# Nanobody variants against a Bacillota N-acetyltransferase

Target, an N-acetyltransferase from Bacillota: MRELYGNERFEERIAKLVKNVSISLIARNDDGLIVGVLFGLTDFCYWLYITDLGVDRDYERQGIATKLMKTAHELAGGEKNIAVYLIANENAEAFYEKLGMVKSNDVMQYNHIEWTGWTVK

Starting nanobody (VHH), numbered sequentially along the chain: EVQLVESGGGLVQPGGSLTLSCAASGSISSLLMTAWYRQAPGKKRELVAGIQSSGKTVYMDSVKGRFTISRDNAKNSVYLQMNSLRAEDTAVYYCAAFQQKGSSITKYWGQGTLVTVSS

The predicted pose of the binder on its target:
Amino acid sequence: MRELYGNERFEERIAKLVKNVSISLIARNDDGLIVGVLFGLTDFCYWLYITDLGVDRDYERQGIATKLMKTAHELAGGEKNIAVYLIANENAEAFYEKLGMVKSNDVMQYNHIEWTGWTVK
Amino acid sequence: EVQLVESGGGLVQPGGSLTLSCAASGSISSLLMTAWYRQAPGKKRELVAGIQSSGKTVYMDSVKGRFTISRDNAKNSVYLQMNSLRAEDTAVYYCAAFQQKGSSITKYWGQGTLVTVSS
């Protein structure tokens, strides 16, 4: 059985993420439902790495993602002090470029994880 | 619109304690973050402690273990318990709130409360 909605293992993973990241911002609508999330890691001195940014489809064209990123940047220490890094999905590169982010050729990765659509080995 | 009012600042000796309070009033909705900042004479305003909407707290390194931020949702208030105060903690302390309403995020500041740590 893969990860499914309501899977206890998925919920445990989310709780662990919240415990371990430096920045976790959760935007909600008036009914209390989550409409946007941002998780990030920062040293509060030089670097902010955004590990997750997700926005509900009904809110995608309303600028909430941009505002979550700006809020995270300020929380980390502000645009004059903190460099922001992330790994963009191919479909999201234009969005980040509109925000003024620049692609970089100097990212090195060491990834020996064999990912499947359903499990992590 | 949100109004923030700080209180609890004052003069205290090194090693002493103070509790700062920040009461929020007005049209309060989802708060993305509430935080305490401080500004010492001649220095830039800096984050001291914050509570994020997830419940996650953050602290600057120099105050970890000495300061505790907490929130009382029933009173719409946030507190900063400051223990083992040092001269370098002398600053004006500001309460800030980031209110999220729909797709808008608005930052509000309080007027500040002065903390002086001196023998």

Every structure and effect described here comes from computational prediction, and no binding was measured.

Trial 1. The binder takes valine 58 to isoleucine in CDR2, with glutamine 99 to lysine and glutamine 100 to leucine in CDR3. It ranks lower than the start, which remains the current lead. At the start, Val58 rests on target Phe44, Gln99 has no steady partner, and Gln100 touches target Ala27 while hydrogen-bonding to the Arg28 backbone. A leucine side chain cannot make that bond, but the variant has no reliable pose and the cause is unresolved.

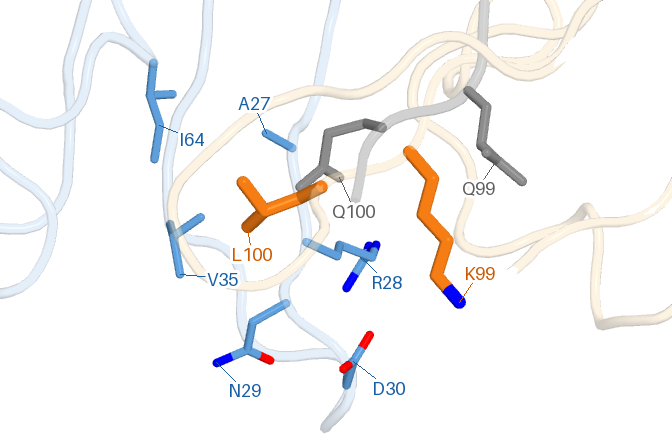
Glutamine 100 to leucine and glutamine 99 to lysine, old side chains gray and new orange, with target residues including Ala27 and Arg28 in blue. Dashes in these pictures mark polar contacts in a single prediction; the discussion ignores those that don't recur across predictions.

Trial 2. Serine 53 to threonine and serine 54 to arginine in CDR2, with isoleucine 105 to threonine in CDR3, give a predicted loss. The serines hydrogen-bond to a target strand at Ile26 and Ser24, respectively, and Ile105 leans on target Lys67. Arginine may be too long for this spot, although the new contacts are uncertain.

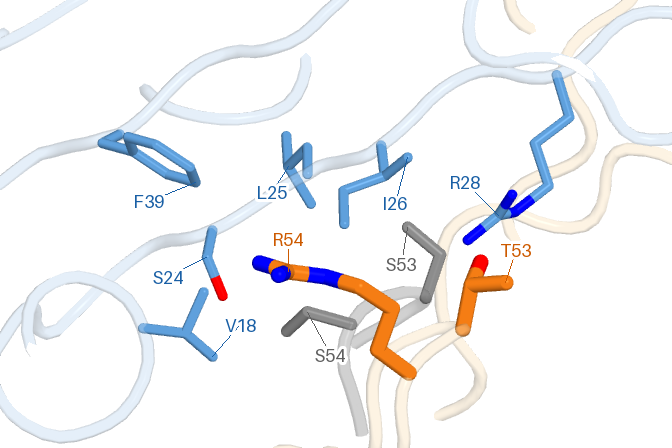
Serine 54 to arginine and serine 53 to threonine, overlaid on the earlier pose near target Ser24 and Ile26.

Trial 3. Threonine 106 to aspartate, in CDR3, ranks lower. Thr106 has no consistent contact with the target in the current lead, and the variant cannot be placed with confidence, so the contacts do not explain the result.

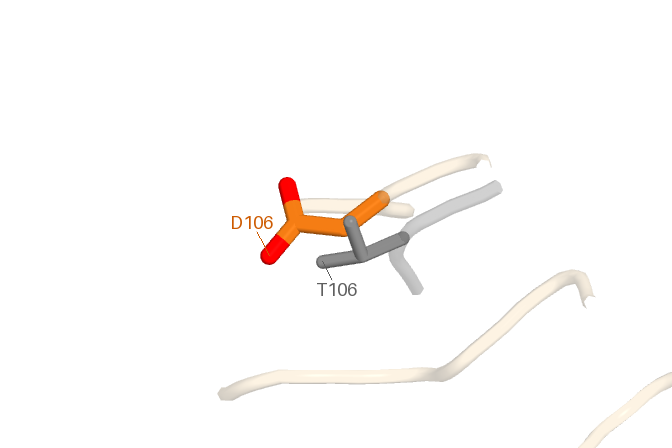
Threonine 106 to aspartate, with no target residue near enough to draw.

Trial 4. Valine 58 to isoleucine, lysine 101 to glycine and isoleucine 105 to leucine are together predicted to boost binding, and all enter the current lead. The larger Ile58 keeps target Phe44 and also reaches Leu75, extending a hydrophobic contact. In CDR3, Gly101 grazes target Gln62 and Lys67 where lysine had no steady partner, and position 105 trades packing against Lys67 for a backbone hydrogen bond to it. Binder Leu32 gains target Ala27 and Lys67 but leaves Leu25, while binder Ser103 releases Gln62. The loops appear to resettle, and no single mutation can take the credit.

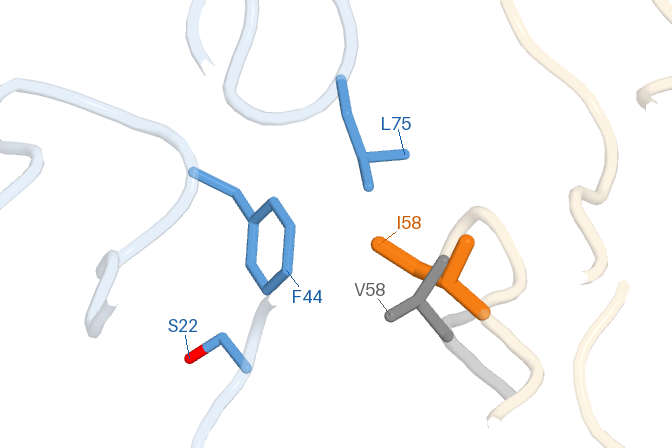
Valine 58 to isoleucine beside target Ser22, Phe44 and Leu75.

Trial 5. Glutamine 52 to valine, in CDR2, brings a large predicted loss. Gln52 hydrogen-bonds to the target backbone at Ser22 and Ser24 while lying against Ile23, Leu25 and Leu75. No dependable pose emerges with valine, which is shorter and lacks the amide that probably fastens this loop to the strand.

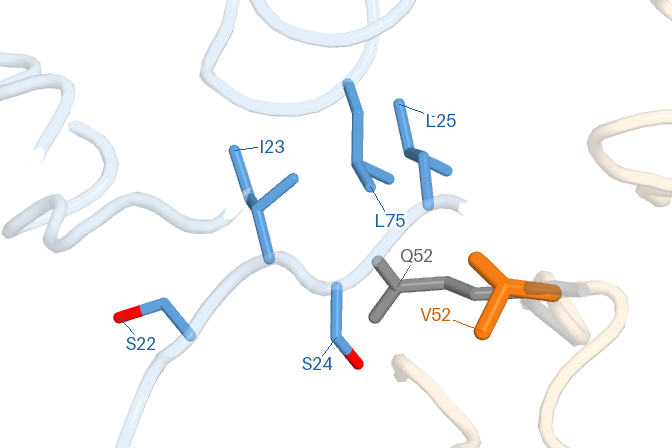
Glutamine 52 to valine, overlaid on the earlier pose by target Ser22, Ser24 and Leu75.

Trial 6. With lysine 107 to tyrosine in CDR3, the binder ranks lower. A salt bridge to Glu74 on the target helix gives way to a hydrogen bond with the Lys70 backbone. Nearby, backbone bonding to target Lys67 shifts from binder Ser103 and Leu105 to Ser104. The neutral side chain seems a poor exchange for the charge pair.

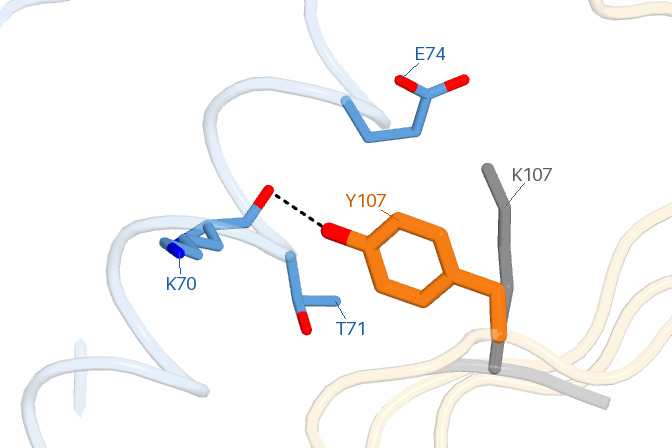
Lysine 107 to tyrosine near target Lys70, Thr71 and Glu74.

Trial 7. Serine 29 to aspartate, lysine 56 to histidine and glutamine 100 to phenylalanine, one in each CDR, are predicted to diminish binding sharply. Ser29 only brushes target Arg28, but Lys56 hydrogen-bonds to the target backbone at Lys19 and Val21, as Gln100 does at Arg28. Histidine has less reach than lysine and phenylalanine has no polar group, so either could matter. The variant's placement is too uncertain to tell.

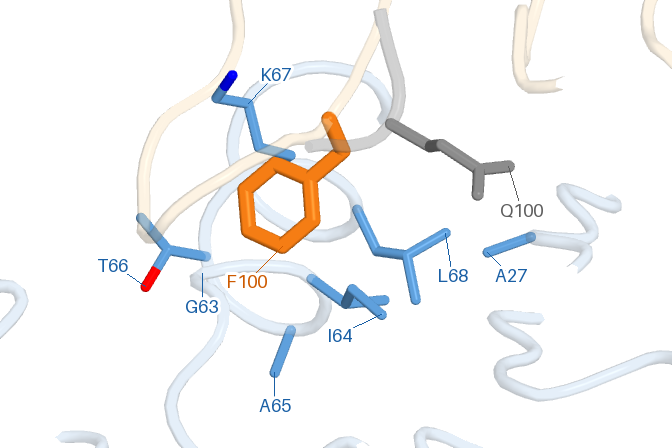
Glutamine 100 to phenylalanine, overlaid on the earlier pose near target Ala27, Ile64 and Lys67.

Trial 8. Leucine 32 to methionine in CDR1, combined with glutamine 99 to tyrosine and glutamine 100 to leucine, ranks much lower. Leu32 nestles between target strand residue Ala27 and helix residues Lys67, Leu68 and Thr71, whereas Gln99 merely skims Lys67. The variant yields no trustworthy pose. Altered packing at position 32 and removal of the Gln100 amide are both plausible causes.

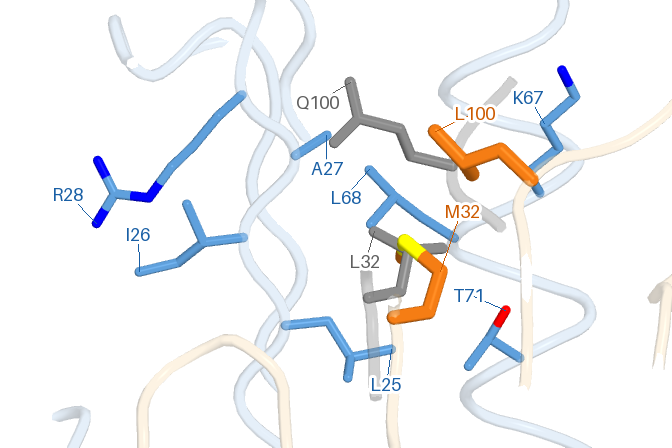
Leucine 32 to methionine and glutamine 100 to leucine, with target Ala27, Arg28, Leu68 and Thr71.

Trial 9. Serine 53 to tyrosine, phenylalanine 98 to lysine and lysine 107 to valine produce a large predicted loss. In the current lead, Ser53 fits against target Ile26, Phe98 of CDR3 covers target Thr71 and Glu74, and Lys107 pairs with Glu74. The mutations add bulk by the strand and remove a ring and a salt bridge from the helix contact. Their effects cannot be separated, and the new arrangement is unclear.

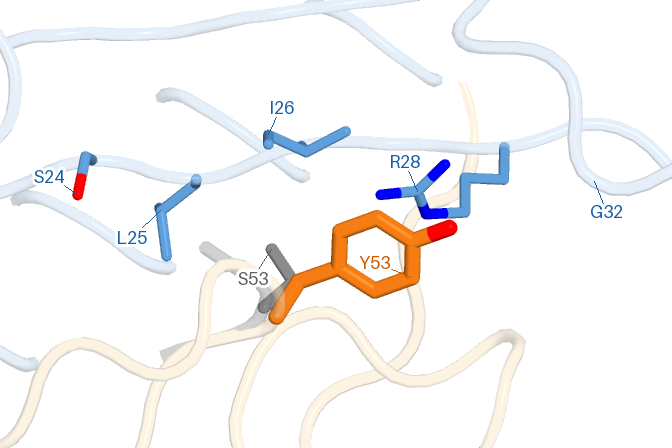
Serine 53 to tyrosine, overlaid on the earlier pose by target Ser24, Ile26 and Arg28.

Trial 10. Methionine 33 to phenylalanine, in CDR1, ranks far lower. Met33 lies against target Leu75, while the variant finds no convincing position. Both side chains are hydrophobic, which suggests that the rigid ring is too bulky for the space.

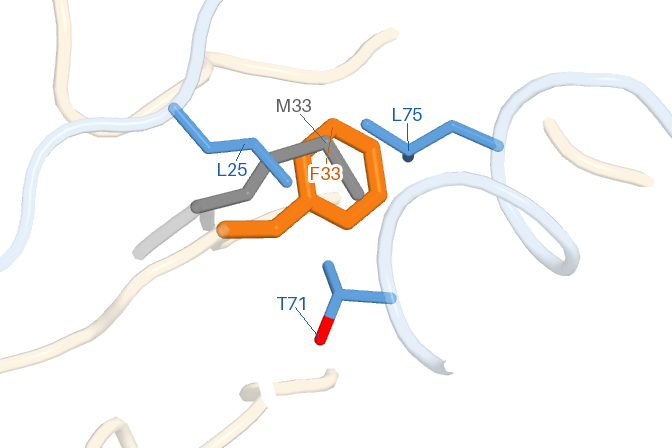
Methionine 33 to phenylalanine among target Leu25, Thr71 and Leu75.

Trial 11. Glutamine 52 to aspartate, glutamine 100 to leucine and glycine 101 to arginine are predicted to diminish binding. Both glutamines bond to the target backbone, and Gly101 sits lightly by target Gln62 and Lys67. Charged aspartate cannot donate hydrogen bonds as an amide can, and arginine might repel Lys67. Without a reliable pose, these remain conjectures.

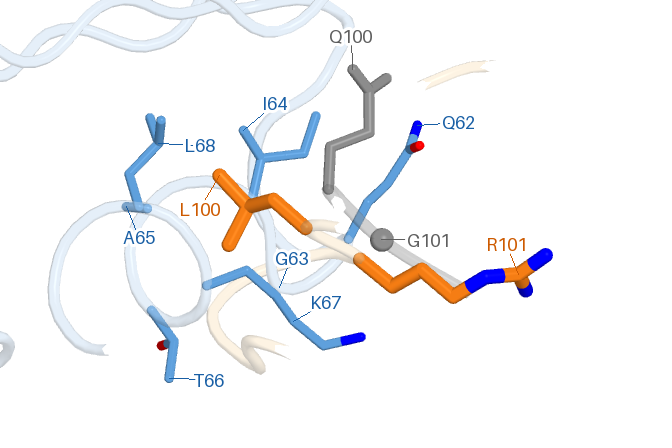
Glutamine 100 to leucine and glycine 101 to arginine, overlaid on the earlier pose near target Gln62 and Lys67.

Trial 12. Glutamine 52 to asparagine ranks much lower. The amide survives on a side chain one carbon shorter, yet the binder no longer settles clearly on the target. Taken with the valine result, this suggests that bonding to the backbone of target Ser22 and Ser24 needs glutamine's length as well as its polarity.

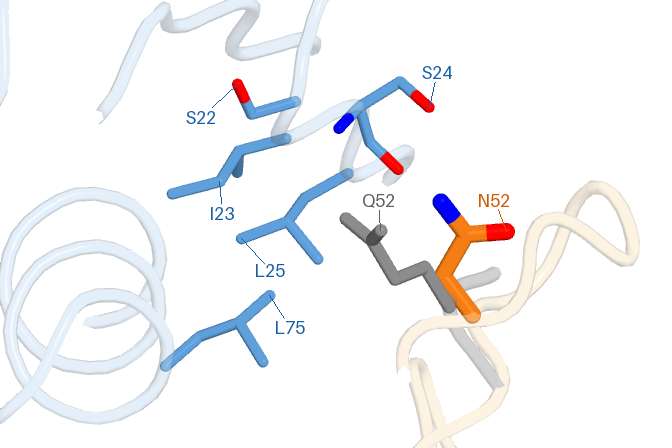
Glutamine 52 to asparagine, overlaid on the earlier pose along target Ser22 to Leu25.

Trial 13. Threonine 106 to aspartate, now made in the trial 4 design, ranks higher and joins the current lead. Thr106 only grazes target Lys67, Lys70 and Thr71, whereas Asp106 forms salt bridges with both lysines. Binder Gly102 also gains a backbone hydrogen bond with target Gln62, and binder Lys56 reaches the backbone of target Val18. The same mutation ranks lower in trial 3, so the intervening changes probably position CDR3 where an acid can use this basic patch.

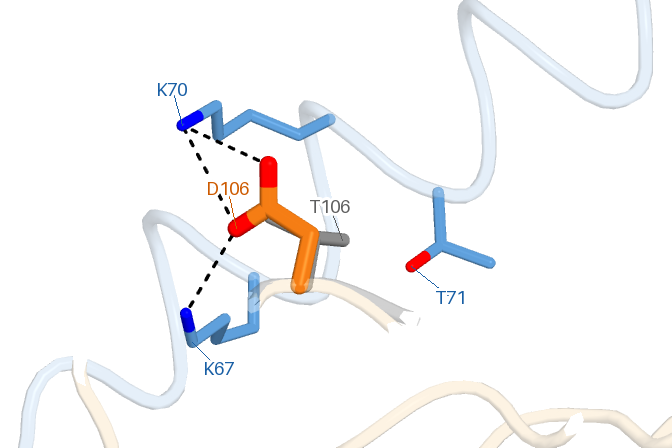
Threonine 106 to aspartate beside target Lys67, Lys70 and Thr71.

Trial 14. Serine 53 to asparagine, serine 54 to threonine and lysine 107 to arginine lead to a large predicted loss. Each new residue keeps its predecessor's contacts, and Thr54 adds target Val18. Elsewhere, however, binder Gln52 loses its bond to target Ser22, and binder Leu105 and Asp106 lose their links to target Lys67. The larger side chains may nudge the binder out of register.

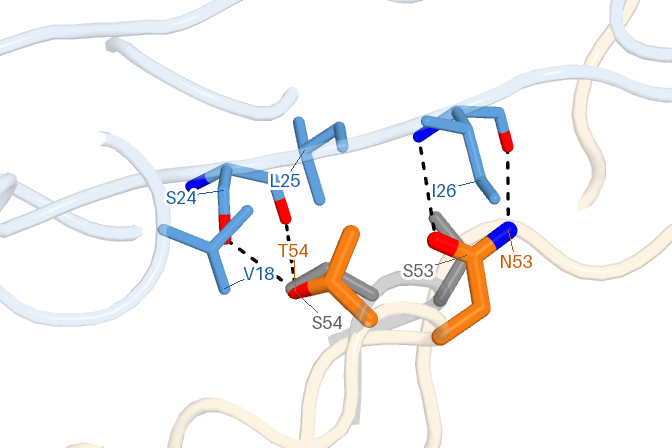
Serine 54 to threonine and serine 53 to asparagine near target Val18, Ser24 and Ile26.

Trial 15. A variant with methionine 33 to glutamine, serine 54 to glutamine and lysine 56 to tryptophan ranks far lower. In the current lead, Met33 contacts target Thr71 and Leu75, Ser54 bonds to target Ser24, and Lys56 bonds to the target backbone at Val18, Lys19 and Val21. The new contacts cannot be read reliably. Crowding at position 54 or loss of lysine's amino group could each contribute.

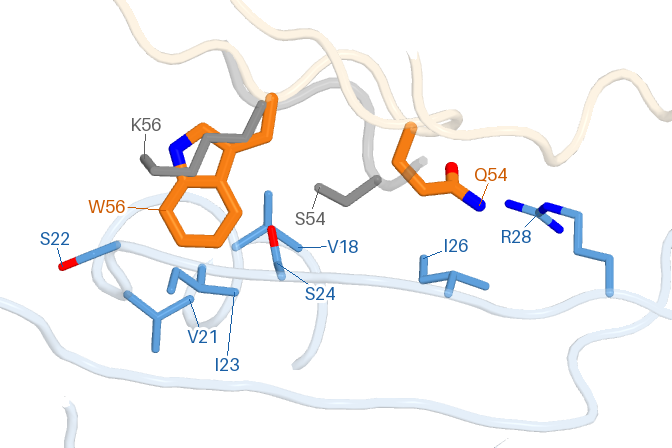
Lysine 56 to tryptophan and serine 54 to glutamine, overlaid on the earlier pose by target Val18, Val21 and Ser24.

Trial 16. Methionine 33 to alanine, isoleucine 58 to threonine and glutamine 99 to asparagine give a predicted gain, and this variant becomes the current lead. Ala33 only skims target Leu25, Thr71 and Leu75, Thr58 keeps target Phe44 but lets go of Leu75, and Asn99 stays marginal at target Lys67. Binder Phe98 now reaches Leu75. Smaller neighbors may let its ring settle onto the helix, though none of the mutations is tested alone.

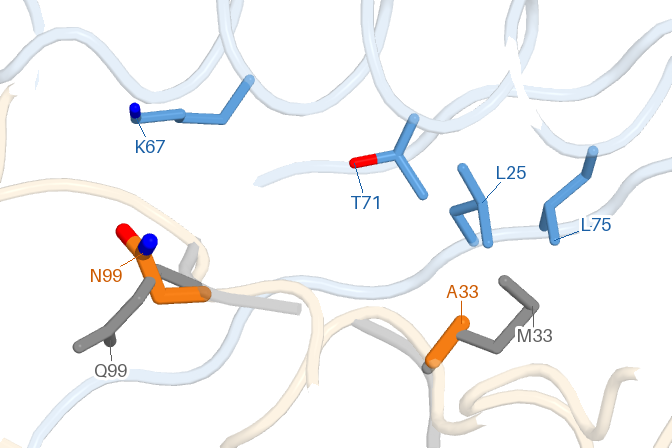
Methionine 33 to alanine and glutamine 99 to asparagine, with target Leu25, Lys67, Thr71 and Leu75.

Trial 17. Leucine 105 to glutamate leaves the ranking essentially unchanged, and the current lead keeps leucine. Either residue bonds to target Lys67 through its own backbone, which may explain the tolerance. The added acid forms no salt bridge.

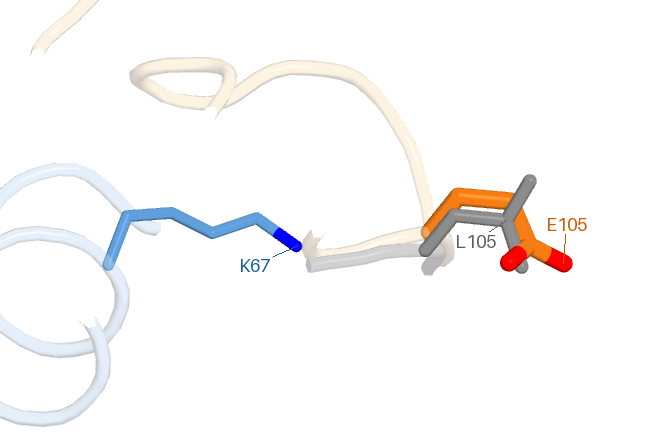
Leucine 105 to glutamate next to target Lys67.

Trial 18. Leucine 32 to alanine is predicted to diminish binding greatly. Alanine retains target Thr71 but loses Ala27, Lys67 and Leu68, probably leaving a hydrophobic gap between strand and helix.

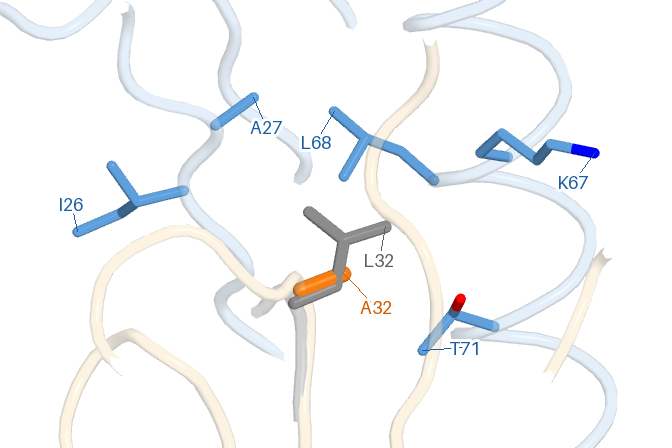
Leucine 32 to alanine facing target Ala27, Lys67, Leu68 and Thr71.

Trial 19. Leucine 32 to phenylalanine ranks much lower. The ring keeps leucine's partners and adds target Ile26, but binder Ser53 loses its packing against Ile26 and binder Asp106 loses its salt bridge to target Lys67. Together with the alanine result, this points to a site sized for leucine, where extra bulk disturbs other contacts.

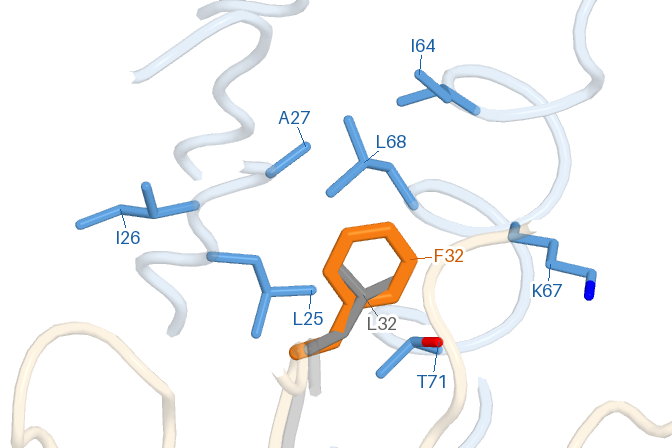
Leucine 32 to phenylalanine among target Ile26, Ala27, Lys67, Leu68 and Thr71.

The best design overall comes from trial 16 and ranks far higher than the start, with a confidently predicted interface. It differs from the start in carrying Ala33, Thr58, Asn99, Gly101, Leu105 and Asp106.

Final sequence: EVQLVESGGGLVQPGGSLTLSCAASGSISSLLATAWYRQAPGKKRELVAGIQSSGKTTYMDSVKGRFTISRDNAKNSVYLQMNSLRAEDTAVYYCAAFNQGGSSLDKYWGQGTLVTVSS

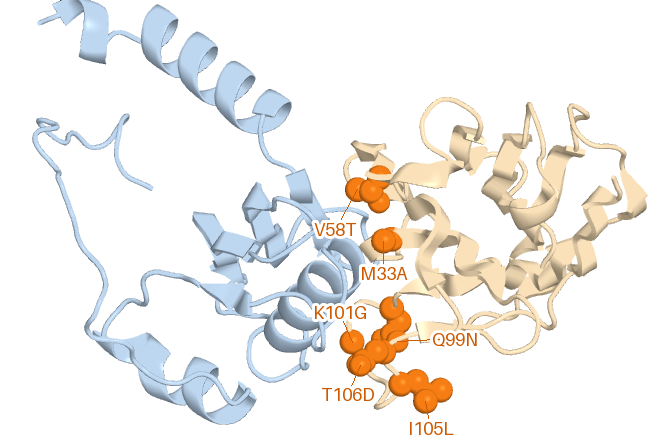
The final complex, target pale blue and binder pale orange, with side chains that differ from the start as orange spheres.

The predictions favor a binder that hydrogen-bonds to the target's strand backbone while fitting closely against the neighboring helix. On the strand side, they favor the long amide of Gln52 most clearly. Small Ser53 and Ser54, the amino group of Lys56 and the amide of Gln100 also bond to the target backbone, though these are only tested in combinations. Between strand and helix, binder position 32 does best with a medium-sized aliphatic leucine.

Along the helix, the favored design lays Phe98 over target Thr71, Glu74 and Leu75, with small residues at binder positions 33 and 58. An acid at 106 pairs with target Lys67 and Lys70, a benefit seen only once the trial 4 mutations are present. Binder positions 103 and 105 contribute through their backbones. From the framework, Tyr37 hydrogen-bonds to target Glu74 and Leu47 rests on target Leu75, while Lys44 sits near the like charge of target Lys80.

The predictions disfavor shortening Gln52, alanine or phenylalanine at 32, phenylalanine at 33, tyrosine at 107, and combinations that enlarge the CDR2 serines or remove Gln100. An added contact is a poor trade when it costs hydrogen bonds or salt bridges already in place.